Interviewer: An isoleucine sits between a methionine and a histidine in a loop of our target, an Enterococcus FeS cluster biogenesis domain-containing protein. We have a 90-residue minibinder to set against that site.

Target: MKITLSEEAKERIAQHLDEHKLVLLTFEDGVGPYSQHAMIHMQTQFSLNIISDTMPKEDYDETIPTNLVDFWIKGYSKEDLQENMRITLNPRLSTFALTGDGGTIDDNLGFIDFTKKMS

Starting binder: HLSFEERRFLREQQFQYTAARLMAERGVDMSDLPEALRGVNLNNPREFFKAFSEFVERKFEEKFSGLSFEEKDAFIREVHAEAREELERQ

Structure prediction before any mutation:
Amino acid sequence: MKITLSEEAKERIAQHLDEHKLVLLTFEDGVGPYSQHAMIHMQTQFSLNIISDTMPKEDYDETIPTNLVDFWIKGYSKEDLQENMRITLNPRLSTFALTGDGGTIDDNLGFIDFTKKMS
Amino acid sequence: HLSFEERRFLREQQFQYTAARLMAERGVDMSDLPEALRGVNLNNPREFFKAFSEFVERKFEEKFSGLSFEEKDAFIREVHAEAREELERQ
């Protein structure tokens, strides 16, 4: 299983990173401190999150390699992912999309940097 | 024959219906579901699922609005874990 970021997506995410940051690909199921919804949502299933390496990540027990850094996931969310995926940034809407060989997974991927909200 | 999107929708339906049943067993009042579905096209699976999901989320928020994050998280975590286990046995 792997994710290939477009150059635009890579550049946008990298602006939020340093040696002490992690990227989460969060399944939005209401579990844990970074999920915003209590139930499976109608349109958006995932979000991208930036956290510090000192912040809790006990629910994120697996990683997916990418062309930037490894992304942490809730291991049980693999059922909703695909073997070969891409993340792109829509320049007109400034929205991320997650797609795979089998089709679109989430065409409006959320993005939250939790290291900025902790100030 | 089913696309990835169709398979995902079926899994979302199964999970949501199972989770809603488990929430009801744990005291979330679902008795006003018929009123929430008034005017919804019941022959359209996506319209029905959208309305059902919004109803379940609202009932959860009504029951747990006064609870701490930790209490809400513990409840959701238990319901979702049990729902996943139940569906895996099928």
């Amino acid at each position: 299983m792997k994710i290939t970021l477009s150059e635009e997506a890579k550049e946008r995410i990298a602006q939020h990173l340093d040696e002490h940051k992690l990227v989460l690909l969060t399944f939005e199921d209401g579990v844990g401190p970074y999920s915003q919804h209590a139930m499976i949502h109608m349109q958006t299933q995932f979000s991208l999150n930036i956290i510090s390496d000192t912040m809790p990540k006990e629910d994120y027990d697996e990683t997916i390699p990418t062309n930037l850094v490894d992304f942490w996931i809730k291991g049980y969310s693999k059922e909703d992912l695909q073997e070969n995926m891409r993340i792109t940034l829509n320049p007109r809407l400034s929205t991320f999309a997650l797609t795979g060989d089998g089709g679109t997974i989430d065409d409006n991927l959320g993005f939250i940097d939790f290291t900025k909200k902790m100030s | 024959h089913l696309s990835f999107e169709e398979r995902r929708f079926l899994r979302e339906q199964q999970f949501q219906y199972t989770a809603a049943r488990l929430m009801a067993e744990r005291g979330v009042d679902m008795s006003d579901l018929p009123e929430a579905l008034r005017g919804v096209n019941l022959n359209n699976p996506r319209e029905f699922f959208k309305a059902f999901s919004e109803f379940v989320e609202r009932k959860f928020e009504e029951k747990f609005s006064g609870l701490s994050f930790e209490e809400k998280d513990a409840f959701i975590r238990e319901v979702h874990a049990e729902a996943r286990e139940e569906l895996e046995r099928q």

Designer: Every structure and binding effect here is computed, and however believable, none is measured. Mutations are in the binder, and each mutant is compared with the baseline, the best design so far.

Interviewer: What does R11Y/V56A/E57D do?

Designer: Predicted binding is weaker, with no reliable pose. R11, in helix 1, has a salt bridge to target D80 that tyrosine cannot make. That may matter, but the changes in helix 3 cloud the cause.

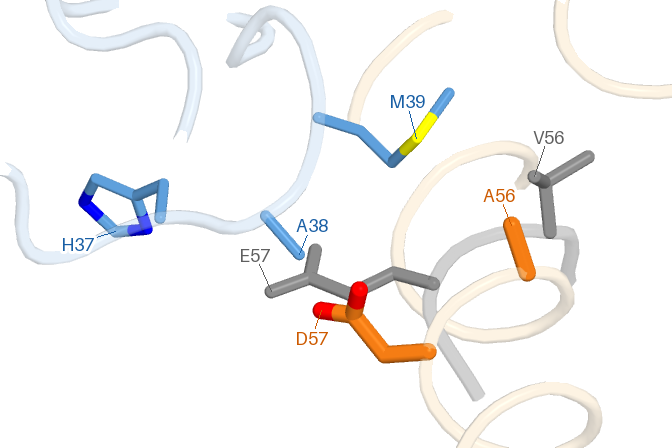
E57D and V56A overlaid on the baseline pose near target H37, A38 and M39, with old side chains gray, new ones orange and target residues blue. Each close-up shows one of several predicted models, with close polar atoms joined by dashes; a bond that most other predictions lack is treated as absent in the text.

Interviewer: And F15V/V56E?

Designer: Much weaker predicted binding, and the placement is uncertain. F15 rests on target I40, which valine may struggle to reach, while V56E adds charge where there is no steady contact. Either could be responsible.

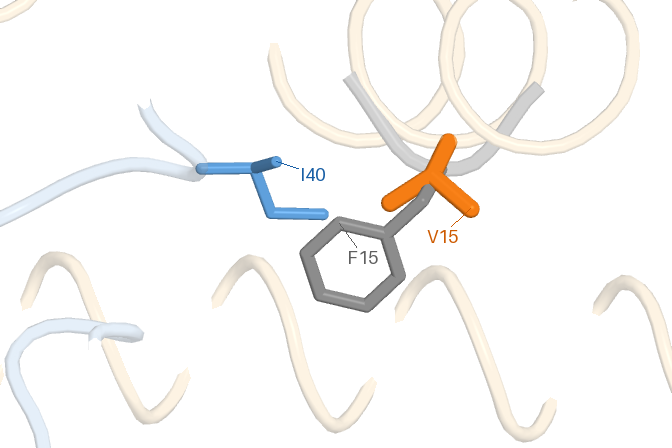
F15V overlaid on the baseline pose beside target I40.

Interviewer: What about I76L, in helix 4?

Designer: Predicted binding is stronger, so this becomes the baseline. Isoleucine touches target A38, and leucine also reaches I40, perhaps because it branches farther from the backbone. The binder shifts, bringing F69 against target H37 but separating R77 from its salt bridge with target D59.

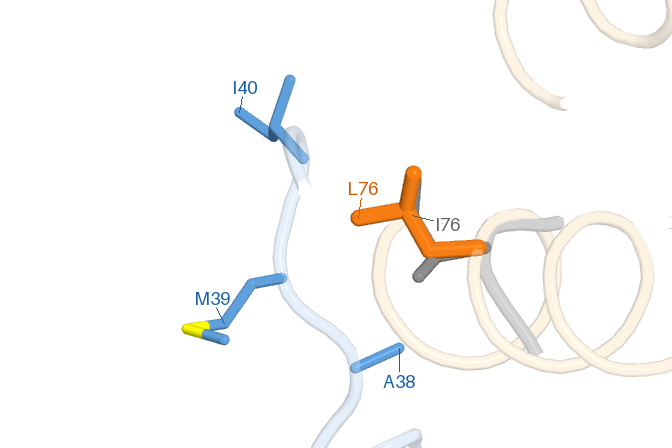
I76L near target A38, M39 and I40, with the old binder overlaid on the new pose.

Interviewer: How does S53D/E88A fare?

Designer: It is predicted to bind far more weakly, without a dependable pose. In the baseline, S53 lies against target H41 and E88 against target Y76. Adding charge at one and trimming the other could disturb either contact.

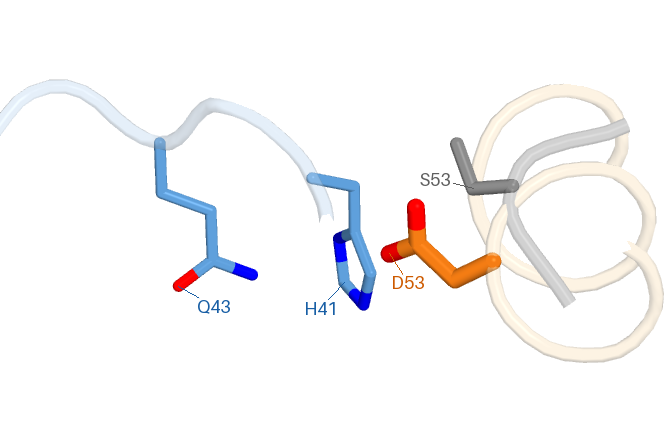
S53D overlaid on the baseline pose near target H41 and Q43.

Interviewer: And A81N alone?

Designer: Predicted binding weakens, and the pose becomes unclear. A81 only grazes target V31, so contacts explain little. Asparagine favors helices less than alanine does, which might unsettle helix 4.

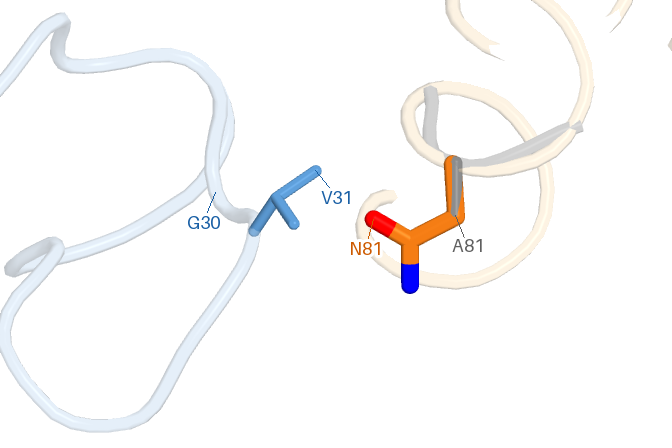
A81N overlaid on the baseline pose near target G30 and V31.

Interviewer: What happens with E57Q/D73K?

Designer: Far weaker predicted binding, with no trustworthy arrangement. In the baseline, E57 hydrogen-bonds to target H41, and D73 to the backbone of target A38. Neutralizing one acid and reversing the other's charge may disrupt that hold on the loop.

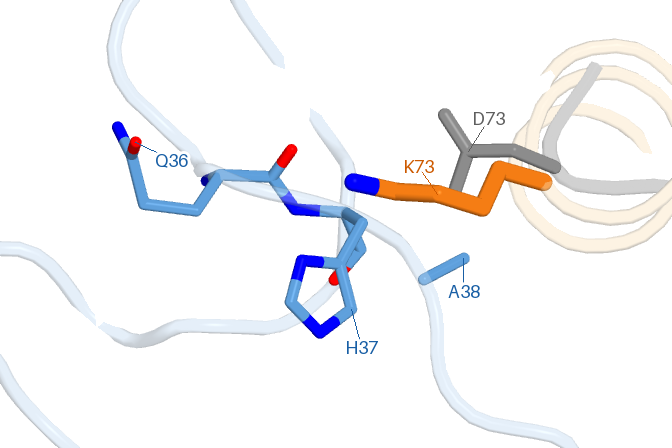
D73K overlaid on the baseline pose near target Q36, H37 and A38.

Interviewer: And E57H/H80W/A81W?

Designer: The prediction is much weaker binding and an unresolved pose. H80 hydrogen-bonds to the backbone of target D29 and M39, and neighboring tryptophans could crowd that spot. E57 is replaced too, so the blame is unclear.

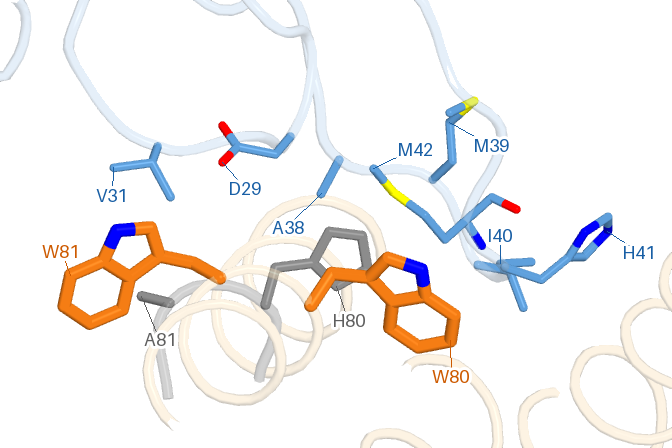
H80W and A81W overlaid on the baseline pose near target D29, V31 and A38 through M42.

Interviewer: What comes of F4W/F15H/S65A?

Designer: Much stronger predicted binding, and all three enter the baseline. W4 keeps phenylalanine's contacts with target Q82 and I105, trading D80 and L81 for G102. H15 lets go of target M42, and A65, in a loop, stays out of contact. As the pose shifts, F49 meets target M42. The broader ring of W4 may help, but its contribution isn't isolated.

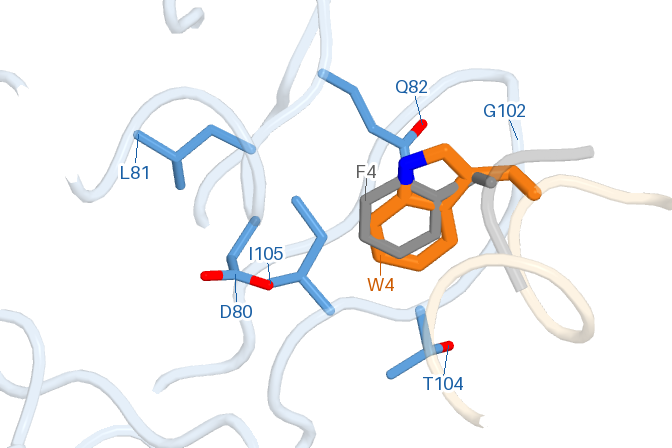
F4W near target D80, L81, Q82, G102, T104 and I105.

Interviewer: What does K72W bring?

Designer: Weaker predicted binding. Tryptophan settles against target A38, which lysine only brushes, but H80 loses touch with target I40. The added bulk may disturb how helix 4 sits.

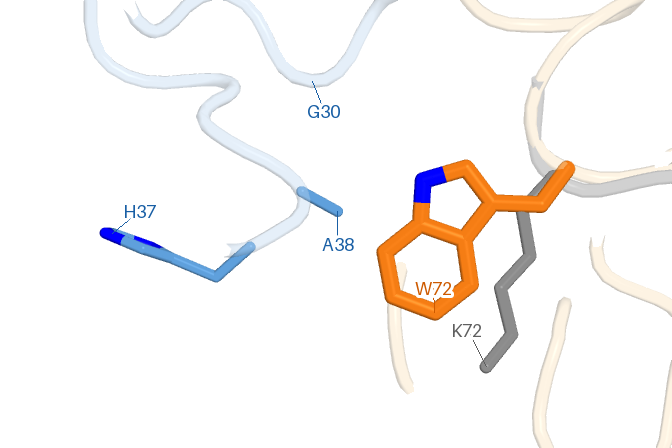
K72W near target G30, H37 and A38.

Interviewer: And E61H/K72A/L76K?

Designer: Predicted binding is weaker than the baseline's. K76 keeps leucine's contacts with target G30 and M39 and adds hydrogen bonds to the backbone of G30 and A38. However, H61 no longer touches target M39, and A72 is out of contact. Burying lysine's charge might also cost more than its bonds repay.

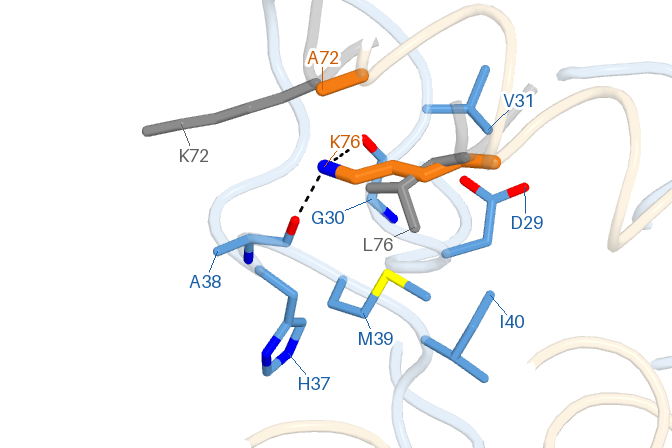
L76K and K72A near target D29 through V31 and H37 through I40.

Interviewer: How about W4T/Q16L/F60Y?

Designer: This mutant has far weaker predicted binding and no convincing pose. Threonine is probably too small to cover W4's patch around target I105. Q16, against target M42, loses its amide, and F60, against target A38 and M39, gains a hydroxyl. Any of these could contribute.

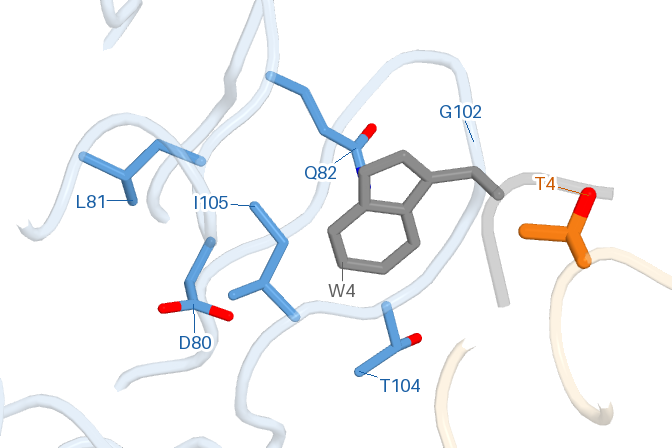
W4T near target D80, L81, Q82, G102, T104 and I105.

Interviewer: And E5D/E12Q?

Designer: Predicted binding strengthens, and both join the baseline. Position 5 makes only glancing contact before and after. E12 hydrogen-bonds to target T44, whereas Q12, in a shifted pose, lies on target I40 and bonds to Q45 and D80. A neutral amide plausibly suits that acidic neighbor better, though the mutations come together. R8 also gains a bond to target Q45.

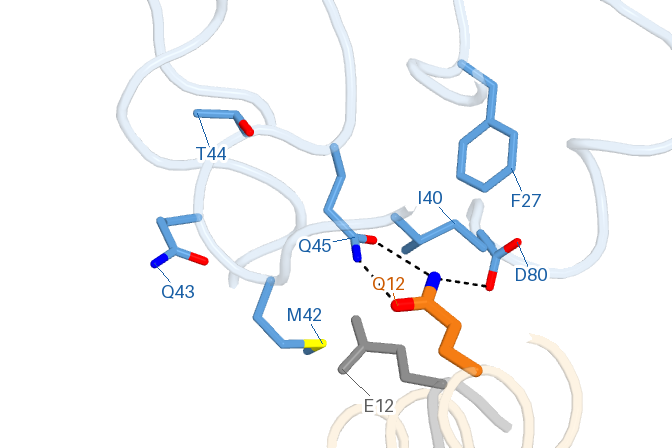
E12Q near target F27, I40, M42 through Q45, and D80.

Interviewer: What about Q16F?

Designer: Binding is predicted to be much weaker. Q16 nestles against target M39 and I40 and hydrogen-bonds to the I40 backbone. Phenylalanine cannot make that bond and merely skims the loop, while Q12 and H15 also lose target I40. Even beside hydrophobic residues, a well-fitted polar side chain seems preferable here.

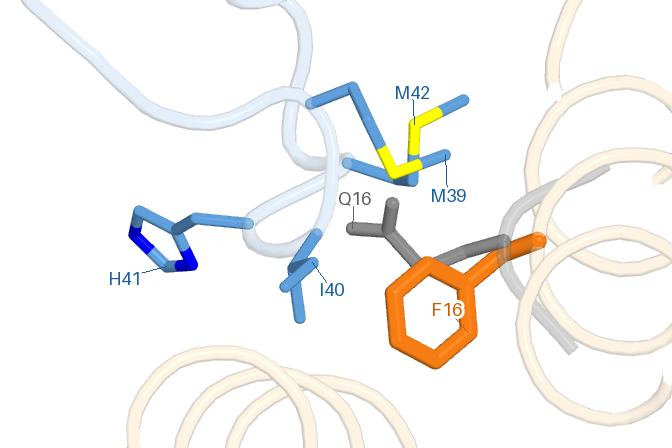
Q16F near target M39, I40, H41 and M42.

Interviewer: And R8K/R11K/L76I?

Designer: Far weaker predicted binding. K8 loses arginine's hydrogen bonds to target Q45 and the I105 backbone. K11 keeps the bond to the backbone of target E79 but drops the salt bridges to E79 and D80. Charge alone apparently cannot replace arginine's forked tip. Position 76 also changes, trading target G30 and A38 for V31 and M39.

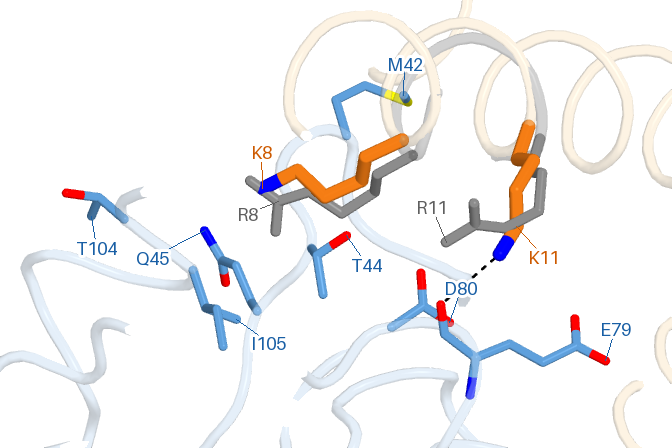
R8K and R11K near target M42, T44, Q45, E79, D80, T104 and I105.

Interviewer: What does F49M/R84F do?

Designer: Predicted binding is much weaker. Methionine loses F49's contact with target M42, while F84 stays against target Y76 as arginine does. Q12, H15 and Q16 all come away from target I40, suggesting a looser grip on the loop, though either mutation could cause it.

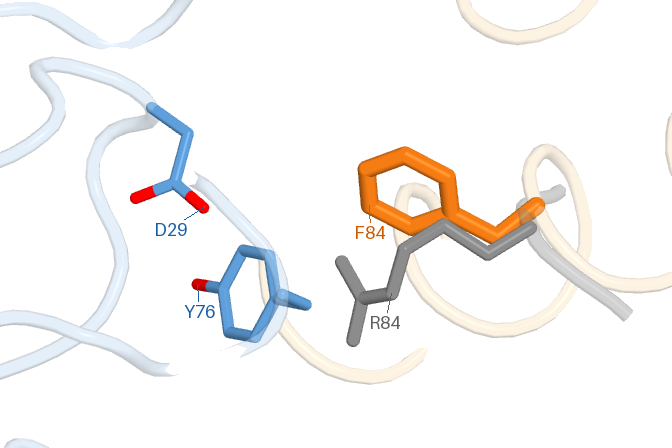
R84F near target D29 and Y76.

Interviewer: And Q16R/F49I/F69L?

Designer: The result is far weaker predicted binding. R16 retains the backbone bond to target I40 but loses glutamine's snug fit. I49 still touches target M42, and L69 keeps target P33 but loses G32. The pose shifts, breaking the bonds from R8 to target Q45 and from Q12 to target D80. No single cause stands out.

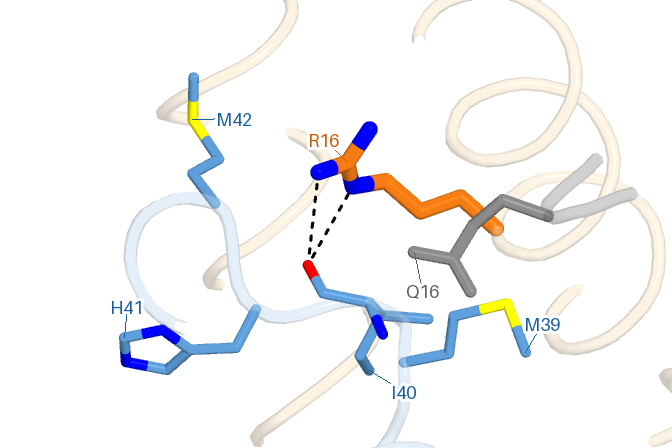
Q16R near target M39, I40, H41 and M42.

Interviewer: Which design is best overall?

Designer: The one carrying F4W/E5D/E12Q/F15H/S65A/I76L. Its predicted binding is far stronger than the starting binder's, and its interface is modelled with confidence.

Final binder: HLSWDERRFLRQQQHQYTAARLMAERGVDMSDLPEALRGVNLNNPREFFKAFSEFVERKFEEKFAGLSFEEKDAFLREVHAEAREELERQ

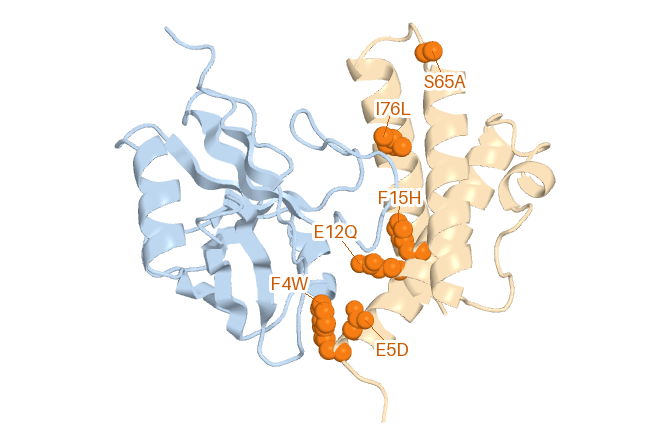
The final complex, with the target pale blue, the binder pale orange and side chains that differ from the start as orange spheres.

Interviewer: So what does this target want from a binder?

Designer: The predictions favor a large aromatic at binder position 4, against target Q82 and I105, and arginines at 8 and 11, reaching target Q45 and the acidic E79 and D80. Around target I40, they favor glutamines at 12 and 16, which combine close fit with hydrogen bonding.

Elsewhere they favor leucine at 76 beside target A38, and keeping phenylalanines at 49, 60 and 69 against target M42, A38 and P33. Polar E57, D73 and H80 bond to the target's loop backbone. Much of this comes from combined mutations, so individual roles remain inferences.

The clearest things to avoid are phenylalanine at 16, tryptophan at 72 and asparagine at 81, each of which weakens predicted binding by itself. Swapping the arginines for lysines also looks risky. A new contact seems to help only when the rest of the interface can accommodate it.